User: The target is a bacterial HTH arsR-type domain-containing protein: MNKGNAILTPDAKELDALSELHKALGDYTRIRILWLLMKREWCVSELAGEMKMTESAISHQLRILRSARLVIGHKAGKNVFYSLTDEHVRWILEKTYDHISEQ

The starting nanobody, numbered sequentially along its chain, is: QVQLVESGGGLVQPGGSLRLSCAASGFNLKLYNMYWVRQPPGKGLEWVSGILGLEGTTIYADSVEGRFTIIRDNDKKMVYLQMTSLKTEDTAVYYCAKGYMTYNGIRIDYEGQGTQVTVSS

Backbone model:
């Protein structure tokens, strides 16, 4: 037996976490935010202006993304700036983009 | 894995021209900010030019604007720096970089080995 075969399928907790991650990704507005974050950090007011949405609406979306660990925030002066959590998130965005762009 | 390989450096006289090349692999080039940075002799890295994300907006340091042109060819997975009107002050090792704009600057995530440009009589 290959010991890896016994864990080739994620367990129930892992499937739940994967499902929640994909639900967070599966929203048009949240995808737009993630793609803006591909290029640079943004604070809430900047995102609100760029997306023509209220700061409250942007903050709501960022909270969902943060809960799914897709974005992180850090304080810089009076503002919190957001970026993608890590290179895995960038890779997910890139590979899904590649997939829809293939013939 | 991300790889960036620079080439095209050399010795050139003041007023001359060079075109630097950067072969990029391991990522989808058109989605990311790409930069040229340089390290003059005995100095730290300084930013030269960038081509930003999917939109392809170009930016230049004041010292090179009007003389250098950054070009990205997504199909060939190449980034170029066309340099003209070269000055002795342009002497440096030039690096191609994959980077990210932070709230207060540019973070370089990956860079190549560099290519030497020497501008002298």
């Amino acid at each position: 037996m290959n010991k890896g075969n016994a864990i080739l399928t994620p367990d129930a907790k892992e499937l739940d976490a994967l499902s929640e991650l994909h639900k967070a990704l599966g929203d048009y507005t949240r995808i737009r935010i993630l793609w803006l974050l591909m290029k640079r950090e943004w604070c809430v007011s900047e995102l609100a202006g760029e997306m023509k949405m209220t700061e409250s609406a942007i903050s709501h979306q960022l909270r969902i993304l943060r809960s799914a660990r897709l974005v992180i925030g850090h304080k810089a002066g009076k503002n919190v700036f957001y970026s993608l959590t890590d290179e895995h998130v960038r890779w997910i965005l890139e590979k899904t983009y590649d997939h829809i762009s293939e013939q | 894995q991300v790889q960036l390989v620079e080439s095209g450096g050399g010795l050139v006289q003041p007023g001359g021209s060079l075109r630097l090349s950067c072969a990029a692999s391991g990522f989808n080039l058109k989605l990311y900010n790409m930069y040229w940075v340089r390290q003059p002799p005995g100095k730290g890295l300084e930013w030269v030019s960038g081509i930003l994300g999917l939109e392809g907006t170009t930016i230049y340091a004041d010292s090179v604007e009007g003389r250098f042109t950054i070009i990205r060819d997504n199909d060939k997975k190449m980034v170029y720096l066309q340099m003209t009107s070269l000055k002795t002050e342009d002497t440096a090792v030039y690096y191609c970089a994959k980077g990210y704009m932070t709230y207060n600057g540019i973070r370089i995530d990956y860079e190549g080995q560099g290519t030497q440009v020497t501008v002298s009589s």

All structures and binding outcomes here are computed predictions, not measurements.

Do the nanobody mutations L31K, G53D and Y100F make a better or a worse binder?

Advisor: A far worse one, by prediction. Binder L31 originally rests against target W35, E94 and Y97, while G53 grazes target K39 and Y100 hydrogen-bonds to the backbone of target L37 and R40. The variant has no reliable pose. Putting a charge on a largely aromatic patch and removing the tyrosine hydroxyl could both hurt. The starting design remains the template.

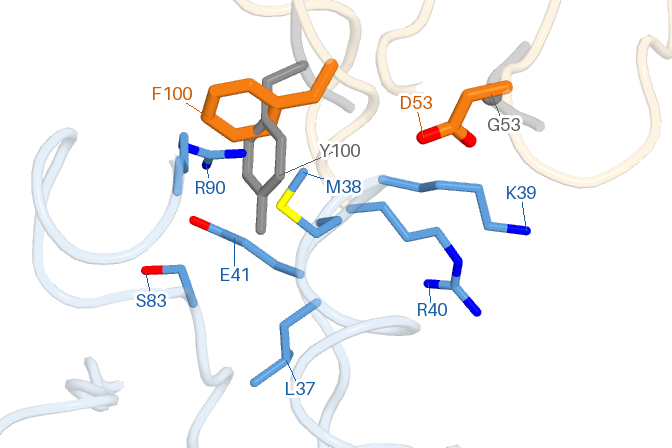
Y100F and G53D, overlaid on the template's pose near target K39, R40 and R90, with old side chains gray, new ones orange and target residues blue. Throughout, dashed lines are the polar contacts of just the one model drawn; only those that persist from model to model count as bonds in the text.

User: Say what N28D, N33D and E55A do to the interaction.

Advisor: They are predicted to loosen it greatly, leaving no dependable pose. In the template, N28 hydrogen-bonds to target D98, N33 bonds to the backbone of target K39, and E55 forms a salt bridge with that lysine. Alanine cannot keep the bridge, and binder D28 may be repelled by target E94 and D98.

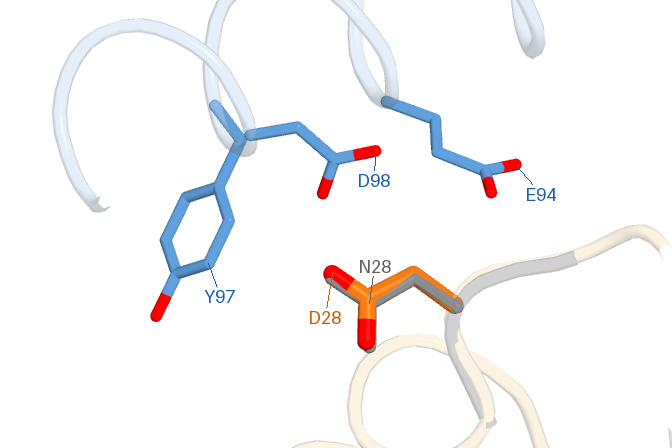
N28D, overlaid on the template's pose beside target E94, Y97 and D98.

User: What is the expected affinity change for the Y32W, N33W, G53E variant?

Advisor: A large predicted decrease. Binder Y32 lies against target M38 and hydrogen-bonds to target E94, while binder N33 and G53 sit by target K39. Three larger side chains may crowd this area, though their placement is uncertain.

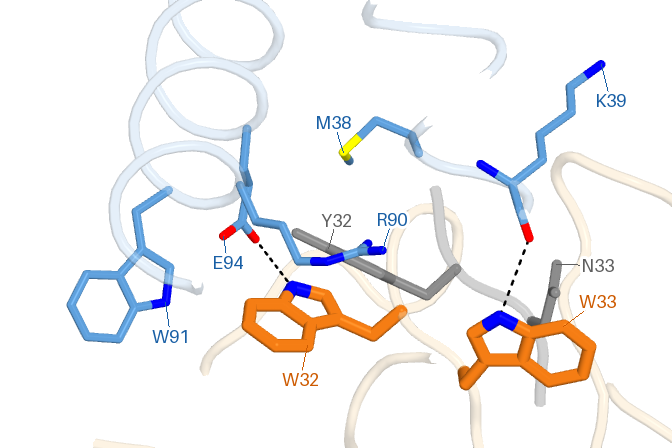
Y32W and N33W near target M38, K39 and E94.

User: Predict the outcome of N33D and M101G on complex formation.

Advisor: It is predicted to be strongly disfavoured, with no clear pose. Binder M101 pairs its backbone with those of target K39 and E41 and leans on target R40. Glycine may make that stretch too flexible, while aspartate at binder position 33 lacks asparagine's side-chain hydrogen-bond donor.

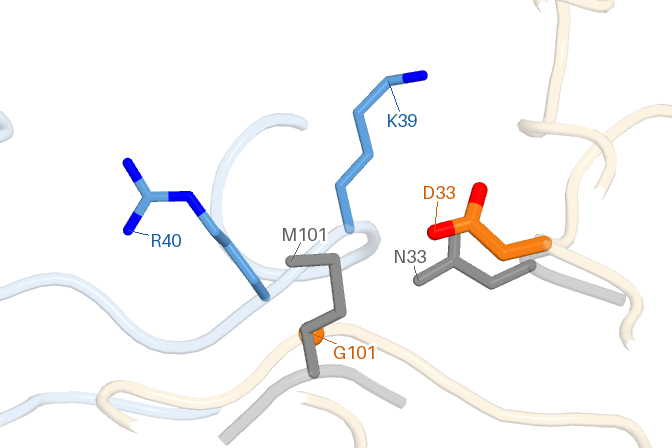
M101G and N33D beside target K39 and R40.

User: What do M101G and Y103R do to affinity?

Advisor: They lower predicted affinity sharply. Binder Y103 sits against target A76 and F81, a nonpolar patch that probably suits a ring better than a charge. The new contacts are unresolved, and the glycine could also be responsible.

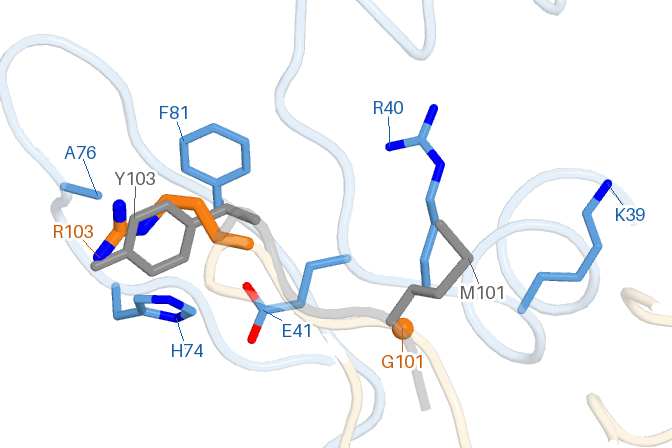
Y103R and M101G with target R40, E41, A76 and F81.

User: Characterise the effect of E55Q and M101D on binding.

Advisor: Unfavourable: modelled binding suffers, and no trustworthy pose emerges. Glutamine gives up the salt bridge to target K39. Aspartate might attract target R40, but any such benefit does not rescue the pair.

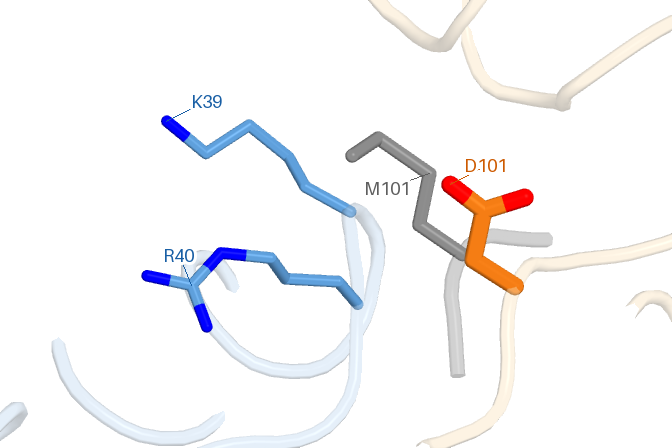
M101D beside target K39 and R40.

User: Is the binder better or worse with Y100W and M101H?

Advisor: Better, in the prediction. Binder W100 loses tyrosine's hydrogen bonds to the target backbone and its packing against target M38, K39 and R40, but keeps target E41 and R90 and reaches S83. Binder H101 preserves the backbone pairing, and N33 now presses on target K39. The broader indole may fit this surface better, though neither mutation is tested alone. Both enter the template.

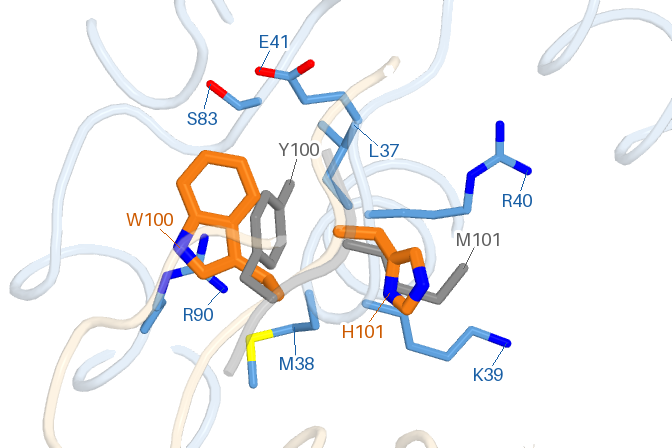
Y100W and M101H among target K39, R40, E41, S83 and R90.

User: Say what L31I and T102I do to the interaction.

Advisor: They loosen the modelled interaction severely, and the pose becomes uncertain. Isoleucine branches closer to the backbone than leucine and may fit poorly between target W35 and Y97. At binder position 102, it replaces a small polar side chain touching target E41 with a greasy one.

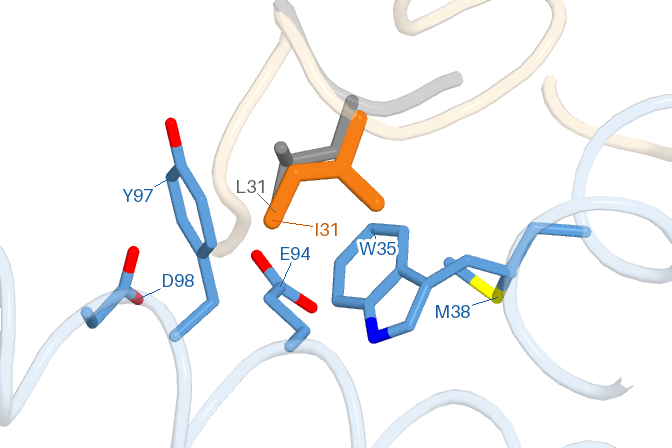
L31I near target W35, E94 and Y97.

User: What affinity change is expected from G26Y, G53A and L54F?

Advisor: An increase is expected. Binder F54 keeps leucine's contact with target Y97 and adds target W35, plausibly because a ring suits those aromatic neighbours. Binder A53 settles against target K39, which glycine only brushes, while binder N33 stops packing there. Binder K30 switches from packing against target Y97 to hydrogen-bonding with it. Position 26 makes no lasting contact before or after. The credit cannot be divided, and all three mutations join the template.

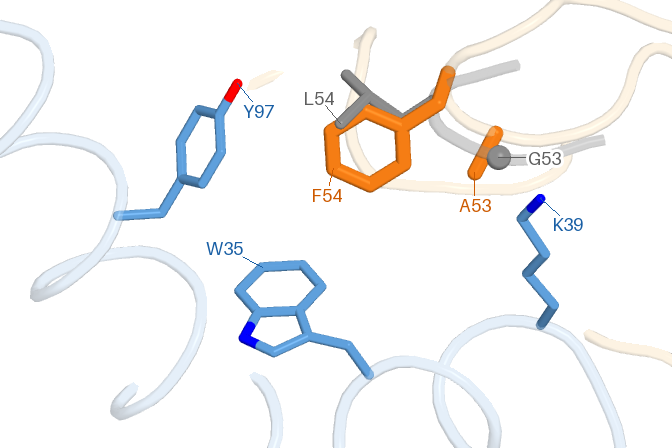
L54F and G53A with target W35, K39 and Y97.

User: Predict how E55Y, H101Y and Y103I affect complex formation.

Advisor: It is predicted to be heavily disfavoured. The salt bridge to target K39 is removed, a larger ring sits by target R40, and the ring against target A76 and F81 is gone. Without a credible pose, any of these could be the cause.

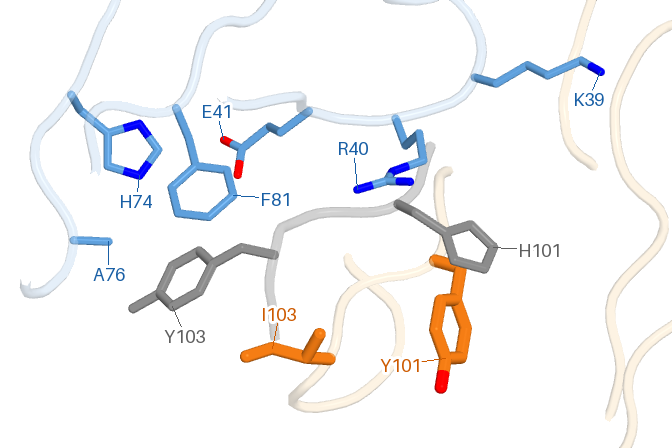
Y103I and H101Y, overlaid on the template's pose near target R40, A76 and F81.

User: What do F27N and K30S do to affinity?

Advisor: They lower computed affinity greatly, with no settled pose. Serine is probably too short to keep binder K30's hydrogen bond to target Y97. Binder F27 only skims target E94, so its contacts explain little; it may instead support its own loop.

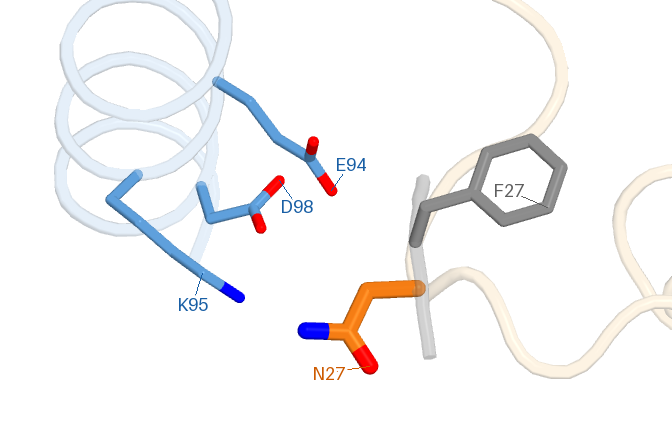
F27N, overlaid on the template's pose beside target E94, K95 and D98.

User: Characterise the effect of F54S, E55K and Y110F on binding.

Advisor: Very unfavourable: predicted binding suffers badly, and the variant cannot be placed reliably. Serine removes the ring against target W35 and Y97, and lysine likely turns attraction to target K39 into repulsion. Binder Y110 has only marginal contact with target E87 to lose.

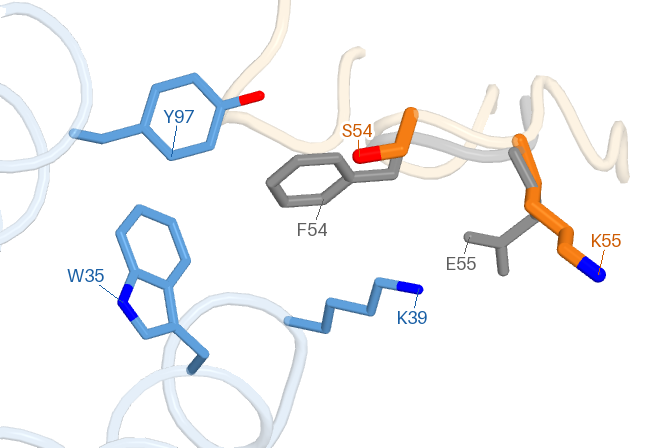
F54S and E55K, overlaid on the template's pose near target W35, K39 and Y97.

User: Do A53G and H101E make a better or a worse binder?

Advisor: A better one is predicted. The restored G53 trades alanine's packing for a backbone hydrogen bond to target K39. Binder E101 keeps histidine's backbone pairing and its contact with target R40. Its negative charge may suit target K39 and R40, although no salt bridge appears for it and the mutations are not separated. This variant becomes the template.

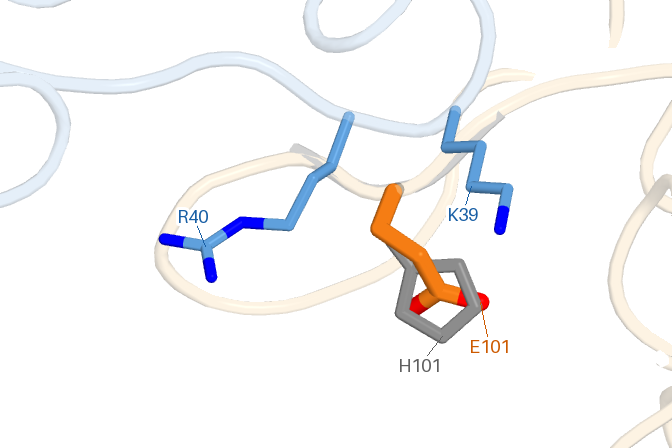
H101E beside target K39 and R40.

User: Say what F27K, E101D and Y103V do to the interaction.

Advisor: They are expected to loosen it drastically. Valine probably covers target A76 and F81 less well than tyrosine, aspartate has less reach along target R40, and lysine may disturb the loop around binder position 27. No firm pose is available to check these ideas.

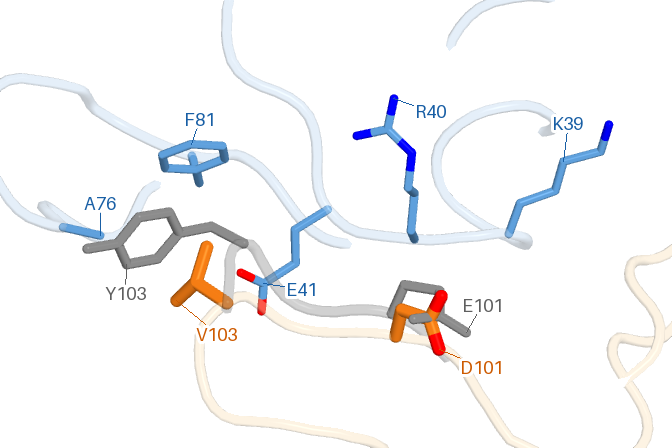
Y103V and E101D with target R40, E41, A76 and F81.

User: What is the expected affinity change for K30R, W100Y and E101L?

Advisor: A predicted decrease. Binder R30 hardly reaches target Y97, losing lysine's hydrogen bond. Binder Y100 regains target K39 and R40 but loses S83, and its original hydrogen bonds do not return. Binder L101 retains the backbone pairing without the charge, and N33 again rests on target K39. The losses apparently outweigh the recovered packing.

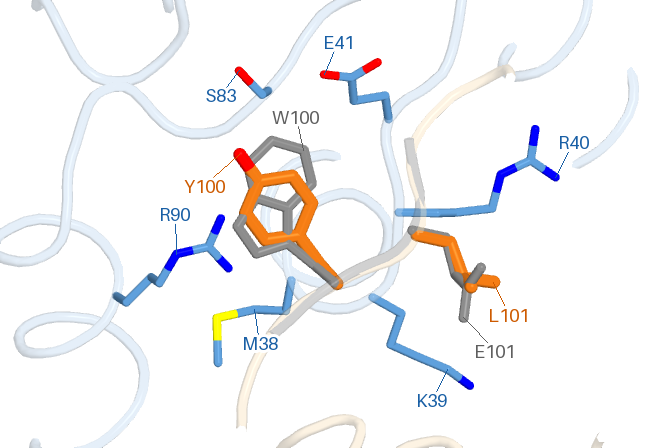
W100Y and E101L among target K39, R40, E41, S83 and R90.

User: Predict the outcome of K30Y and Y103F on complex formation.

Advisor: It is predicted to be strongly disfavoured, with the pose left in doubt. Tyrosine may not reproduce binder K30's bond to target Y97. Phenylalanine could in principle keep both the packing against target A76 and F81 and the backbone bond to target E41, so the contacts do not fully explain so large a drop.

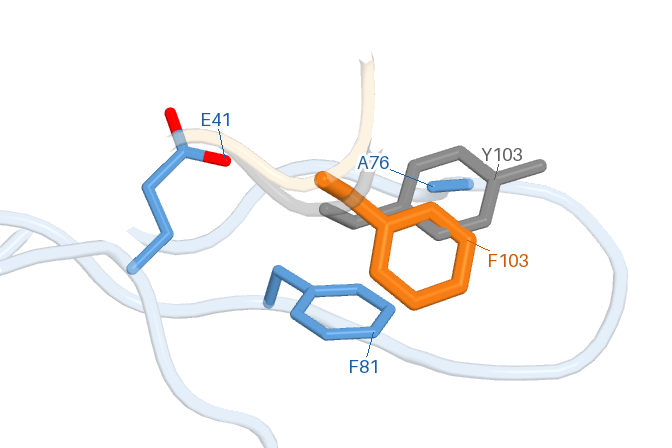
Y103F near target E41, A76 and F81.

User: Which design is best overall?

Advisor: The template carrying G26Y, L54F, Y100W and M101E, with glycine back at position 53. It is predicted to bind far better than the start, with moderate confidence in its interface: QVQLVESGGGLVQPGGSLRLSCAASYFNLKLYNMYWVRQPPGKGLEWVSGILGFEGTTIYADSVEGRFTIIRDNDKKMVYLQMTSLKTEDTAVYYCAKGWETYNGIRIDYEGQGTQVTVSS

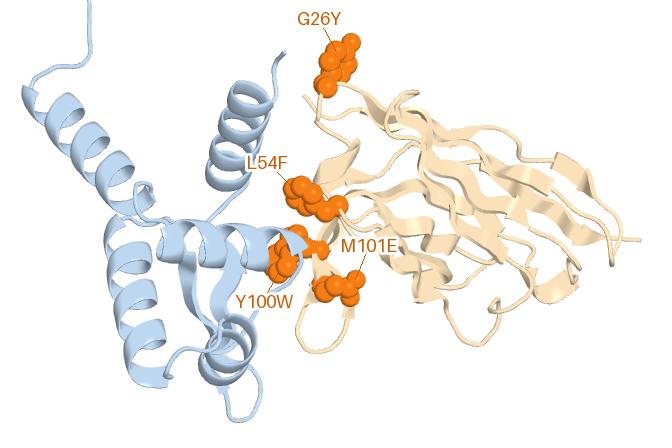
The final complex, with the target pale blue, the binder pale orange and side chains that differ from the start as orange spheres.

User: What does this target want from a binder?

Advisor: The predictions favour a loop that pairs its backbone with target K39 and E41 through binder position 101, where the best design has glutamate. Around it, they favour tryptophan at 100 against target E41, S83 and R90, threonine at 102, and tyrosine at 103 over target A76 and F81.

On the target's helices, W35 and Y97 suit hydrophobic partners, here binder L31 and F54. Binder N28, K30 and Y32 supply hydrogen bonds to target D98, Y97 and E94 respectively. Target K39 is held by binder N33, G53 and the acidic E55. In the final model, binder K98 and D109 also form salt bridges with target E87 and R90.

Variants fare worse in the predictions when they remove the charge at binder position 55, replace K30, L31, N33 or Y103, put acids at 53, or put glycine or aspartate at 101. Every variant combines mutations, so these are patterns to be wary of rather than isolated effects.